# Editing a minibinder against an Oscillospiraceae flavodoxin domain-containing protein

The target was a flavodoxin domain-containing protein from Oscillospiraceae.

Target sequence: MTNIAVVYCSRYGSTKQYAQWLAEDLGADLYDVRRVYKEKLETYDTIVFGGGLYYGVIKGLSRLKRNYASIRESNLVVFAVGLTPPENKKLLDNVAQGNLSPAMRKKAGFFYLVGSTDYDKLGPFHKLFMKKYRGQEPAPLSRESLAPIEECVRSFEQEGPKEA

Starting minibinder: SPGVTNKEKEKLMASLLKEAKEYLKENPDATFFELKKVVIDILRKKGKEKYIAYIKEAFDNSDFVDVP

The predicted pose of the binder on its target:
Amino acid sequence: MTNIAVVYCSRYGSTKQYAQWLAEDLGADLYDVRRVYKEKLETYDTIVFGGGLYYGVIKGLSRLKRNYASIRESNLVVFAVGLTPPENKKLLDNVAQGNLSPAMRKKAGFFYLVGSTDYDKLGPFHKLFMKKYRGQEPAPLSRESLAPIEECVRSFEQEGPKEA
Amino acid sequence: SPGVTNKEKEKLMASLLKEAKEYLKENPDATFFELKKVVIDILRKKGKEKYIAYIKEAFDNSDFVDVP
Repeated sequence: MTNIAVVYCSRYGSTKQYAQWLAEDLGADLYDVRRVYKEKLETYDTIVFGGGLYYGVIKGLSRLKRNYASIRESNLVVFAVGLTPPENKKLLDNVAQGNLSPAMRKKAGFFYLVGSTDYDKLGPFHKLFMKKYRGQEPAPLSRESLAPIEECVRSFEQEGPKEA
Repeated sequence: SPGVTNKEKEKLMASLLKEAKEYLKENPDATFFELKKVVIDILRKKGKEKYIAYIKEAFDNSDFVDVP
């Protein structure tokens, strides 16, 4: 059984819910990125990071990236949570390229999950932008949407240890 | 005068929303970041740089945390 950490950046939103479900399903330790030290993360074989998208940026990922040297030997999975339809592959590729360094992109798994929001609380540009998704409001969060992430994490156990 | 300033901001916002709407019609794959950049560029072309912070705040909604 490999050591797995799920690290999230979210206070009350979809990202925290997804991270909690992942930690349960994987038997992983769960951390808020704002409250975990790099020395603790160094002890894990696999790190799964999740953050909400905010203007194309995965929230909290910068904290993980500042400590990337400490975790470069760990398997890395990153997931973003947002309102973009998952079929918009061009936008999702842009998110991965903008948020992951070239080194991270070669090694890390990247995944995207649909979150939820209250349309009545959107600002005027957000309301206008989200109009093209009218009738496509996010469904309640789906635990089943985590299956690709879990399959990716479990595949690391099949590769076994590789440090000399 | 505060009343004149607020009326000017409202007129500017309506104009920018109209231009943003036209941009999105012509660019259905645009990201929210691209829309923000376009709106800021419009402000610069109109010589209204002093409103950039105000308009950026209208894109930054503290109640909206999981948005592309």

All structures and effects on binding described here were predicted by computation, and none was measured at the bench.

## N6K, F33L and P68L

Binder Asn6, in helix 1, had no lasting target contact. Phe33 in helix 2 grazed target Tyr55, and the terminal Pro68 grazed Tyr55, Gly56 and Thr84. Set against the starting design, the variant was a stronger predicted binder, and all three edits were kept.

Leu33 settled against target Tyr55, Leu68 reached Leu91, and binder Phe64 gained contact with target Lys121, while Lys6 stayed clear. The flexible, nonpolar leucines may have fitted these surfaces better, though neither was tested alone.

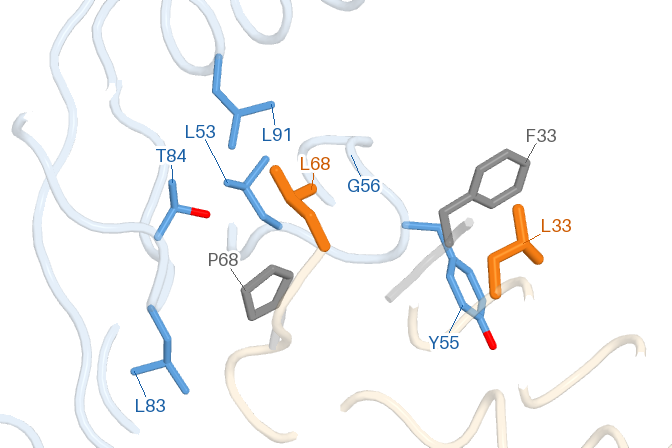
P68L and F33L near target Tyr55, Gly56 and Leu91, with old side chains gray, new ones orange and target residues blue. Each close-up shows one of several predicted models, with close polar atoms joined by dashes; a bond that most other predictions lack is treated as absent in the text.

## F32M, K36I and D66V

In helix 2, binder Phe32 lay against target Tyr55, Phe125, His126 and Phe129, and Lys36 brushed Tyr55. Asp66, in the C-terminal tail, skimmed target Leu53, Tyr54, Gly82 and Leu83. With these edits, the binder was predicted to bind far worse than the best design so far.

It could not be placed reliably on the target. Losing a ring among so many aromatic neighbors was one possible cause.

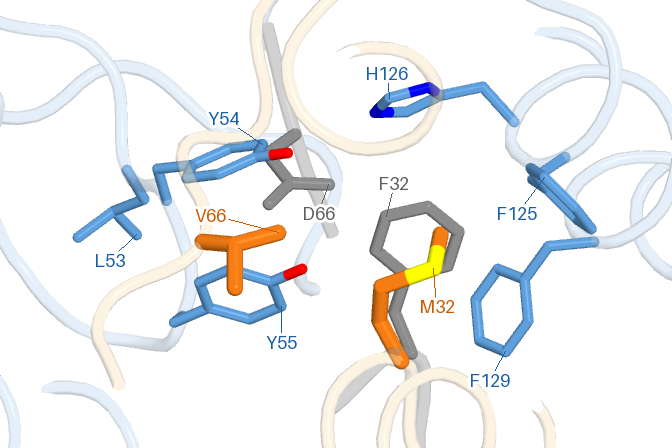
D66V and F32M, overlaid on the earlier pose, with target Tyr54, Tyr55, Phe125 and Phe129.

## A20N, F32L and S62A

Binder Ala20 in helix 1 touched target Phe125, Phe32 occupied its aromatic cluster, and loop residue Ser62 brushed target Tyr54. As a result of the edits, predicted affinity fell.

Asn20 still met Phe125, and Ala62 grazed Tyr54 and His126. Binder Phe59 gained a backbone hydrogen bond to His126, but Leu32, Val39 and Ile55 lost target Phe125, and Leu24 lost Phe129. The hydrophobic enclosure around Phe125 appeared to have loosened.

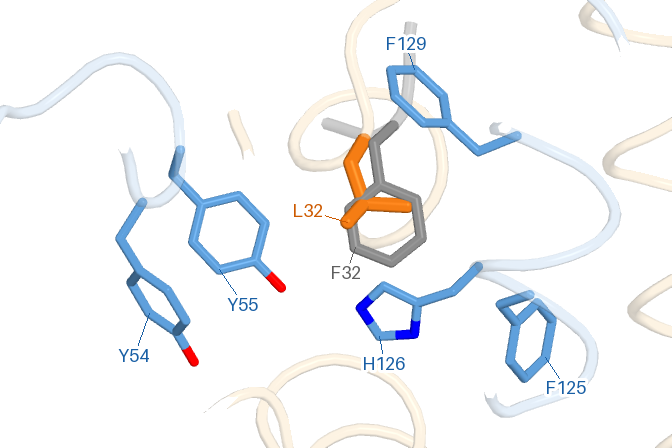
F32L beside target Tyr55, Phe125, His126 and Phe129.

## F32I, A58L and D60R

Alongside Phe32, these edits replaced binder Ala58, which touched target Phe125 from helix 3, and loop residue Asp60, which hydrogen-bonded to target Tyr55. The variant's modelled grip was looser than before.

Leu58 retained Phe125 and binder Phe59 gained Tyr55. However, Ile32 fell short of Phe125, and Arg60 merely brushed Tyr54 and Tyr55. Either the shorter reach or the missing hydrogen bond could have mattered.

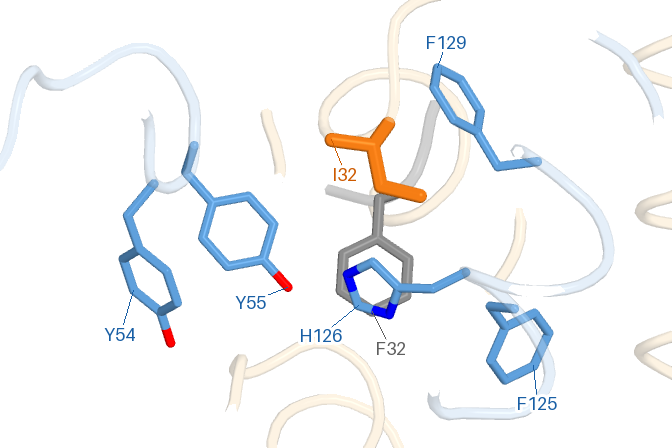
F32I beside target Tyr55, Phe125, His126 and Phe129.

## V4I, E49D and L68M

Binder Val4 in helix 1 and Glu49 in helix 3 made no persistent target contact, while Leu68 rested on target Leu91. Against the best design so far, the variant was a roughly equivalent predicted binder and was not kept.

Ile4 and Asp49 remained off the interface. Met68 contacted target Phe129 instead, apparently trading one hydrophobic partner for another.

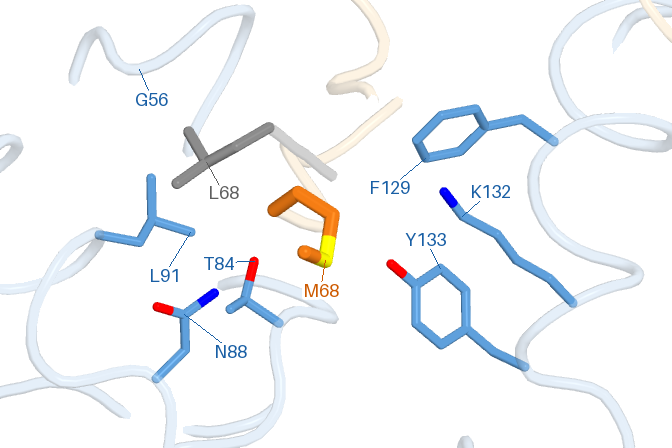
L68M with target Leu91 and Phe129.

## F32M, I55S and N61L

Binder Phe32 and helix 3 residue Ile55 both contacted target Phe125, and loop residue Asn61 grazed Tyr54. With these edits in place, predicted binding was worse.

No dependable bound arrangement emerged. Removing a ring and making position 55 small and polar may have stripped nonpolar cover from Phe125.

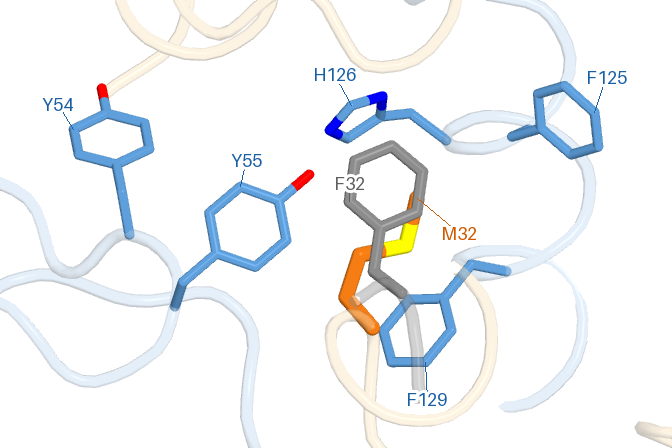
F32M with target Tyr55, Phe125 and Phe129.

## L17E, D60E and V67I

Binder Leu17 in helix 1 covered target Pro124 and Phe125, Asp60 bonded to Tyr55, and tail residue Val67 had no regular partner. The edits lowered computed affinity.

Glu17 kept only Pro124, Glu60 moved its hydrogen bond to Tyr54, and Ile67 skimmed Ser116 and Leu122. A charge probably suited the hydrophobic patch poorly, and the longer acid at 60 may also have cost something.

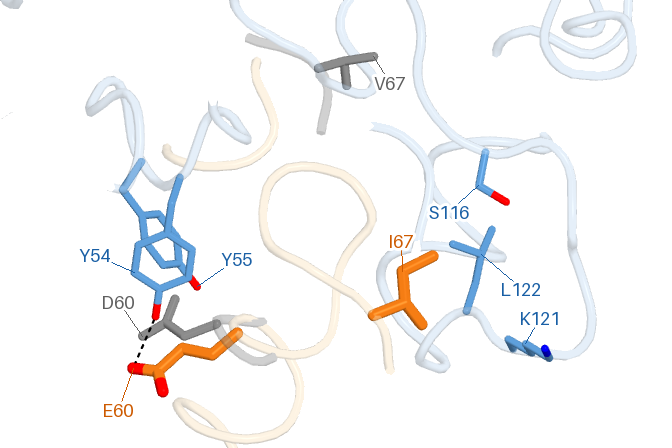
V67I and D60E near target Tyr54, Tyr55, Ser116 and Leu122, with the old binder overlaid on the new pose.

## V39L, F59L and D60Q

Binder Val39 in helix 2 and Phe59 in helix 3 flanked target Phe125, while Asp60 bonded to Tyr55. The variant's predicted hold on the target was looser.

Both leucines retained Phe125, and the Leu59 backbone hydrogen-bonded to Tyr55 and His126. Yet Gln60 only grazed His126, and binder Ile55 lost Phe125. The new bonds apparently could not offset these changes.

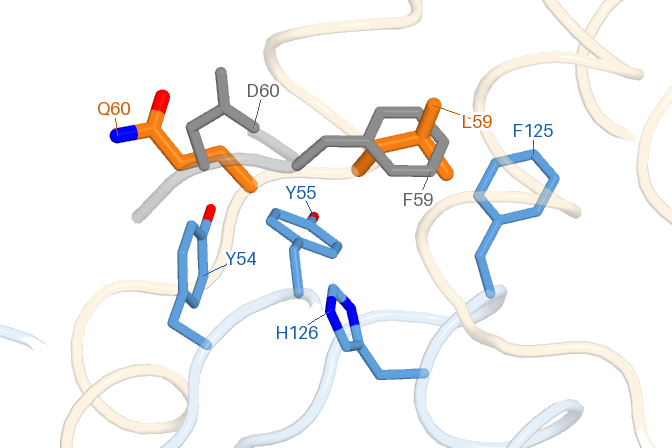
F59L and D60Q with target Tyr54, Tyr55, Phe125 and His126.

## L33Y, F59Y and F64L

Binder Leu33 contacted target Tyr55, Phe59 contacted Phe125, and tail residue Phe64 lay against Lys121 and Leu122. Compared with the best design so far, this was a weaker predicted binder.

The tyrosines kept their partners, but Leu64 disengaged, and binder Leu16, Ala20 and Ala58 all lost target Phe125. The added hydroxyl at 59 might have disturbed that crowded site.

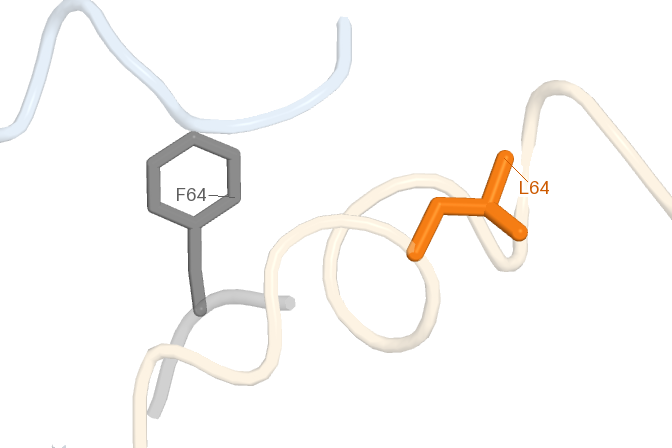
F64L, with the old binder overlaid on the new pose and no target residue near enough to draw.

## P28H, A30E and D66L

In the loop after helix 1, binder Pro28 brushed target Lys132, and Ala30 brushed Phe129 and Lys132. Asp66 skimmed the region around target Leu53 and Leu83. With these edits, the binder was expected to bind far worse.

Its position on the target became uncertain. Such light original contacts did not explain the drop, although D66V had also put a branched hydrophobic residue at 66 in a poor variant.

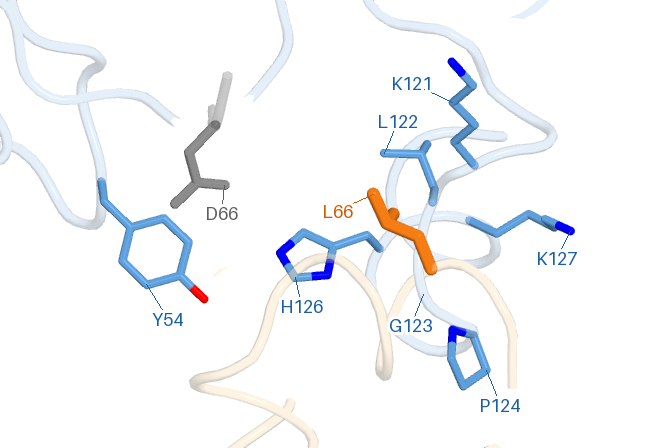
D66L, overlaid on the earlier pose, with target Tyr54, Leu122 and His126.

## E19D, N61S and D66G

Binder Glu19 in helix 1 had no lasting contact, while Asn61 and Asp66 lightly touched target Tyr54, and Asp66 also Leu53, Gly82 and Leu83. Predicted affinity was neither gained nor lost, and the edits were set aside.

Asp19 and Ser61 made no stable contact, and Gly66 still skimmed Leu53, Gly82 and Leu83. The acid at 66 seemed dispensable.

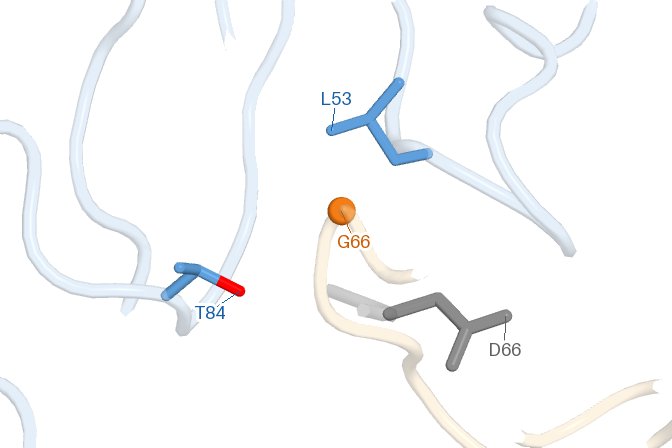
D66G near target Leu53 and Thr84, with the old binder overlaid on the new pose.

## L16I, L24W and F64A

In helix 1, binder Leu16 touched target Phe125, and Leu24 touched Leu128 and Phe129. Phe64 rested on target Lys121 and Leu122. The variant's computed grip was far looser.

No convincing complex was obtained. Tryptophan may have been too bulky at 24, but the other edits could not be excluded.

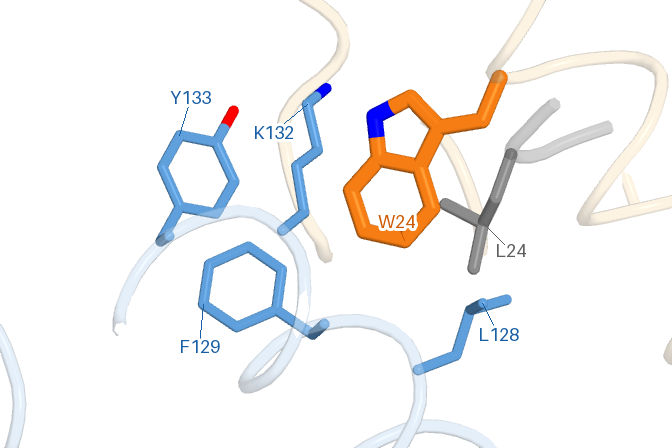
L24W with target Leu128, Phe129, Lys132 and Tyr133.

## M13F, F59V and L68I

Binder Met13 in helix 1 covered target Pro124 and Phe125, Phe59 met Phe125, and Leu68 met Leu91. Set against the best design so far, the variant was a much weaker predicted binder.

Its binding mode was unresolved. All three replacements were hydrophobic, suggesting that shape mattered as well as nonpolar character.

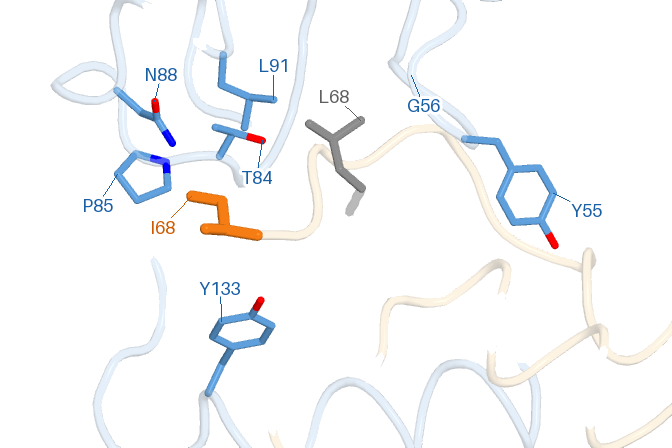
L68I, overlaid on the earlier pose, with target Tyr55, Thr84 and Leu91.

## F64E, D66G and V67L

In the binder's tail, Phe64 contacted target Lys121 and Leu122, Asp66 skimmed the Leu53 and Leu83 region, and Val67 had no consistent partner. With these edits, predicted binding was far better, and all three were carried forward.

Leu67 nestled against target Gly52, Val81, Gly82 and Leu83, forming a backbone-to-backbone hydrogen bond with Leu83. Binder Leu68 gained target Met130, while Glu64 only grazed Tyr12 and Gly66 grazed Leu53. The tail had apparently found a new anchor. Glycine's flexibility may have helped it settle, although D66G had brought no gain with its earlier companions.

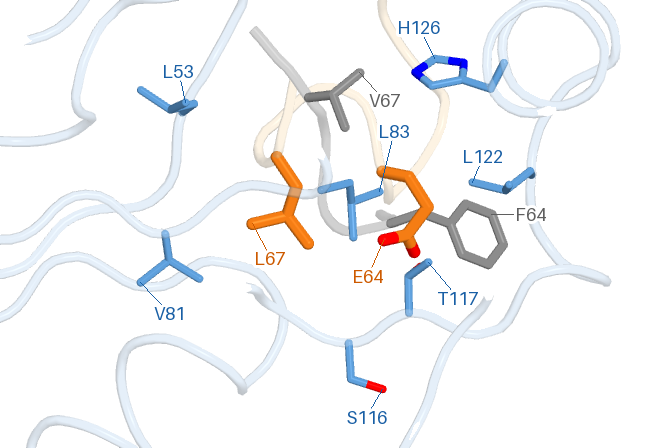
V67L and F64E with target Leu53, Val81, Leu83 and Leu122, the old binder overlaid on the new pose.

## A20I, F32I and V65K

Binder Ala20 and Phe32 both touched target Phe125, and tail residue Val65 brushed His126. As a result of the edits, much predicted affinity was lost.

Ile20 shifted to Leu128, Ile32 missed Phe125, and Lys65 had no lasting contact. Binder Leu33 and Asp60 lost target Tyr55, and Leu68 lost a backbone bond to Gly56. A new salt bridge from binder Glu34 to target Lys90 evidently did not compensate.

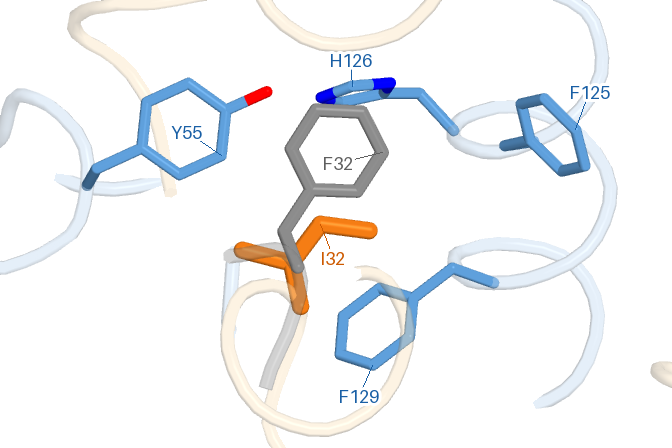
F32I with target Tyr55, Phe125, His126 and Phe129.

## F32L, L33M and L67E

Binder Phe32 sat in the aromatic cluster, Leu33 lay on target Tyr55, and Leu67 anchored the tail at Val81 and Leu83. The modelled grip became far looser.

Leu32 lost Phe125, while Met33 kept Tyr55. Glu67 moved to Leu53, Tyr54 and Tyr55, probably because a charge was unwelcome in the nonpolar site, and binder Leu68 lost its bond to target Gly56. The Glu34 salt bridge reappeared, along with new contacts from binder Phe59 and Asp60 to Tyr55, but these seemed insufficient.

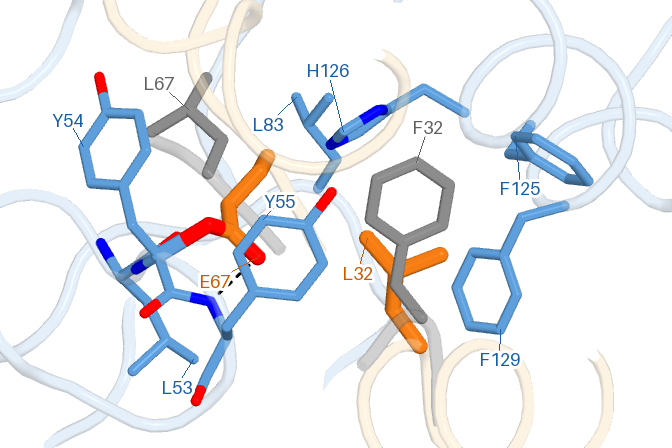
L67E and F32L with target Leu53, Tyr55, Leu83 and Phe125.

## P28Q, K37Q and V65H

The backbone of binder Pro28 hydrogen-bonded to target Lys132, Lys37 in helix 2 had no regular contact, and Val65 brushed target His126. Against the best design so far, the variant was a stronger predicted binder, and its edits were retained.

Gln28 preserved the backbone bond, and Gln37 stayed clear. His65 leaned against target Lys121, a plausible but unisolated source of the gain.

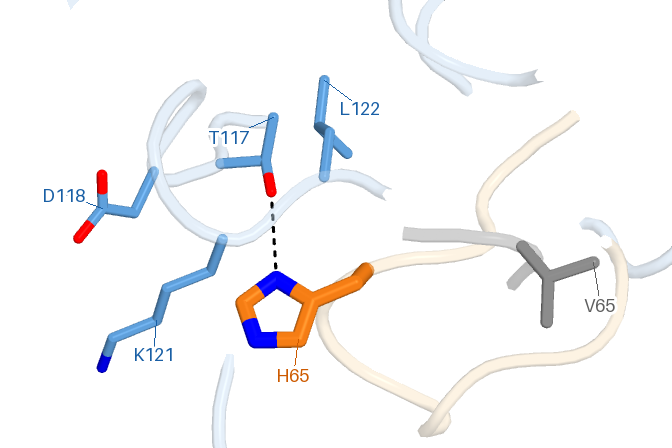
V65H near target Lys121 and Leu122, with the old binder overlaid on the new pose.

## K21D, A58L and N61S

Binder Lys21 in helix 1 touched target Leu128, Ala58 touched Phe125, and Asn61 had no stable partner. With these edits, expected binding was about the same, so they were not adopted.

Asp21 kept Leu128 and formed a salt bridge with target Lys131. Leu58 kept Phe125, Ser61 grazed His126, and binder Leu68 lost His126. The bridge may have been offset, or worth little in competition with water.

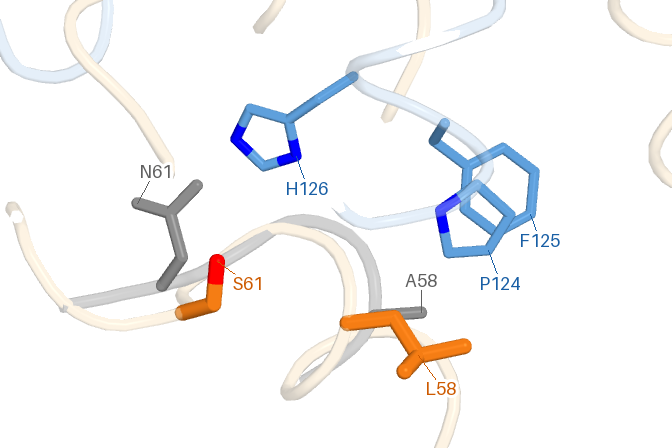
A58L and N61S with target Pro124, Phe125 and His126.

## A20F, D60V and D63Y

Binder Ala20 faced target Phe125, Asp60 bonded to Tyr55, and loop residue Asp63 had no persistent contact. Computed affinity dropped sharply.

The binder could not be positioned with confidence. Phenylalanine may have overfilled the space at 20, and valine had no side-chain group to bond with Tyr55.

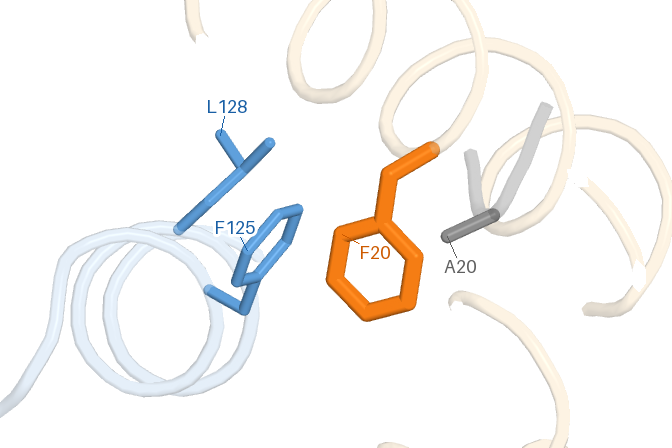
A20F beside target Phe125 and Leu128.

## The final design and what the predictions favor

The best design overall combined N6K, P28Q, F33L, K37Q, F64E, V65H, D66G, V67L and P68L. It was predicted to bind far better than the start, with a confidently modelled interface.

Final sequence: SPGVTKKEKEKLMASLLKEAKEYLKENQDATFLELKQVVIDILRKKGKEKYIAYIKEAFDNSDEHGLL

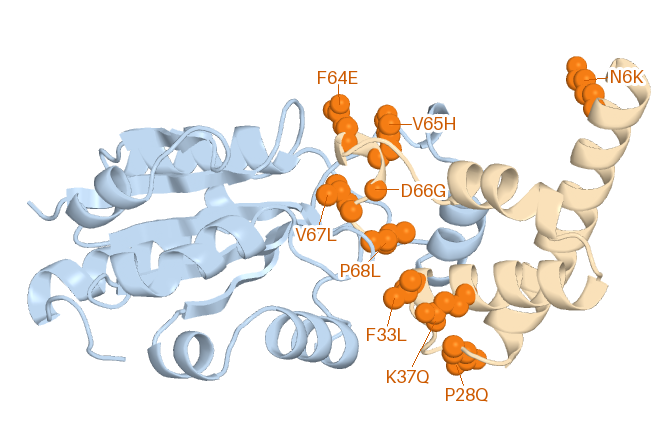
The final complex, with the target pale blue, the binder pale orange and side chains that differ from the start as orange spheres.

The predictions favored a close-fitting hydrophobic enclosure for target Phe125, built from binder Met13, Leu17, Ala20, Phe32, Val39, Ile55, Ala58 and Phe59, with Leu24 and Leu35 covering target Phe129. Every variant that replaced Phe32, Phe59 or Ala20 fared worse, always with other edits present. Phenylalanine at 32 and 59 and a small side chain at 20 therefore looked safest, whereas 58 tolerated leucine. At target Tyr55, the favored partners were a nonpolar Leu33 and the short, hydrogen-bonding Asp60.

In the tail, the predictions favored Leu67 against target Val81 and Leu83, and Leu68 against His126, Phe129 and Met130, both secured by backbone hydrogen bonds. These were accompanied by flexible Gly66 and by His65 on target Lys121, with no ring needed at 64. Changes to avoid appeared to be charges at 17 or 67, extra bulk at 20 or 24, branched hydrophobic residues at 66, and giving up hydrophobic fit for a peripheral salt bridge.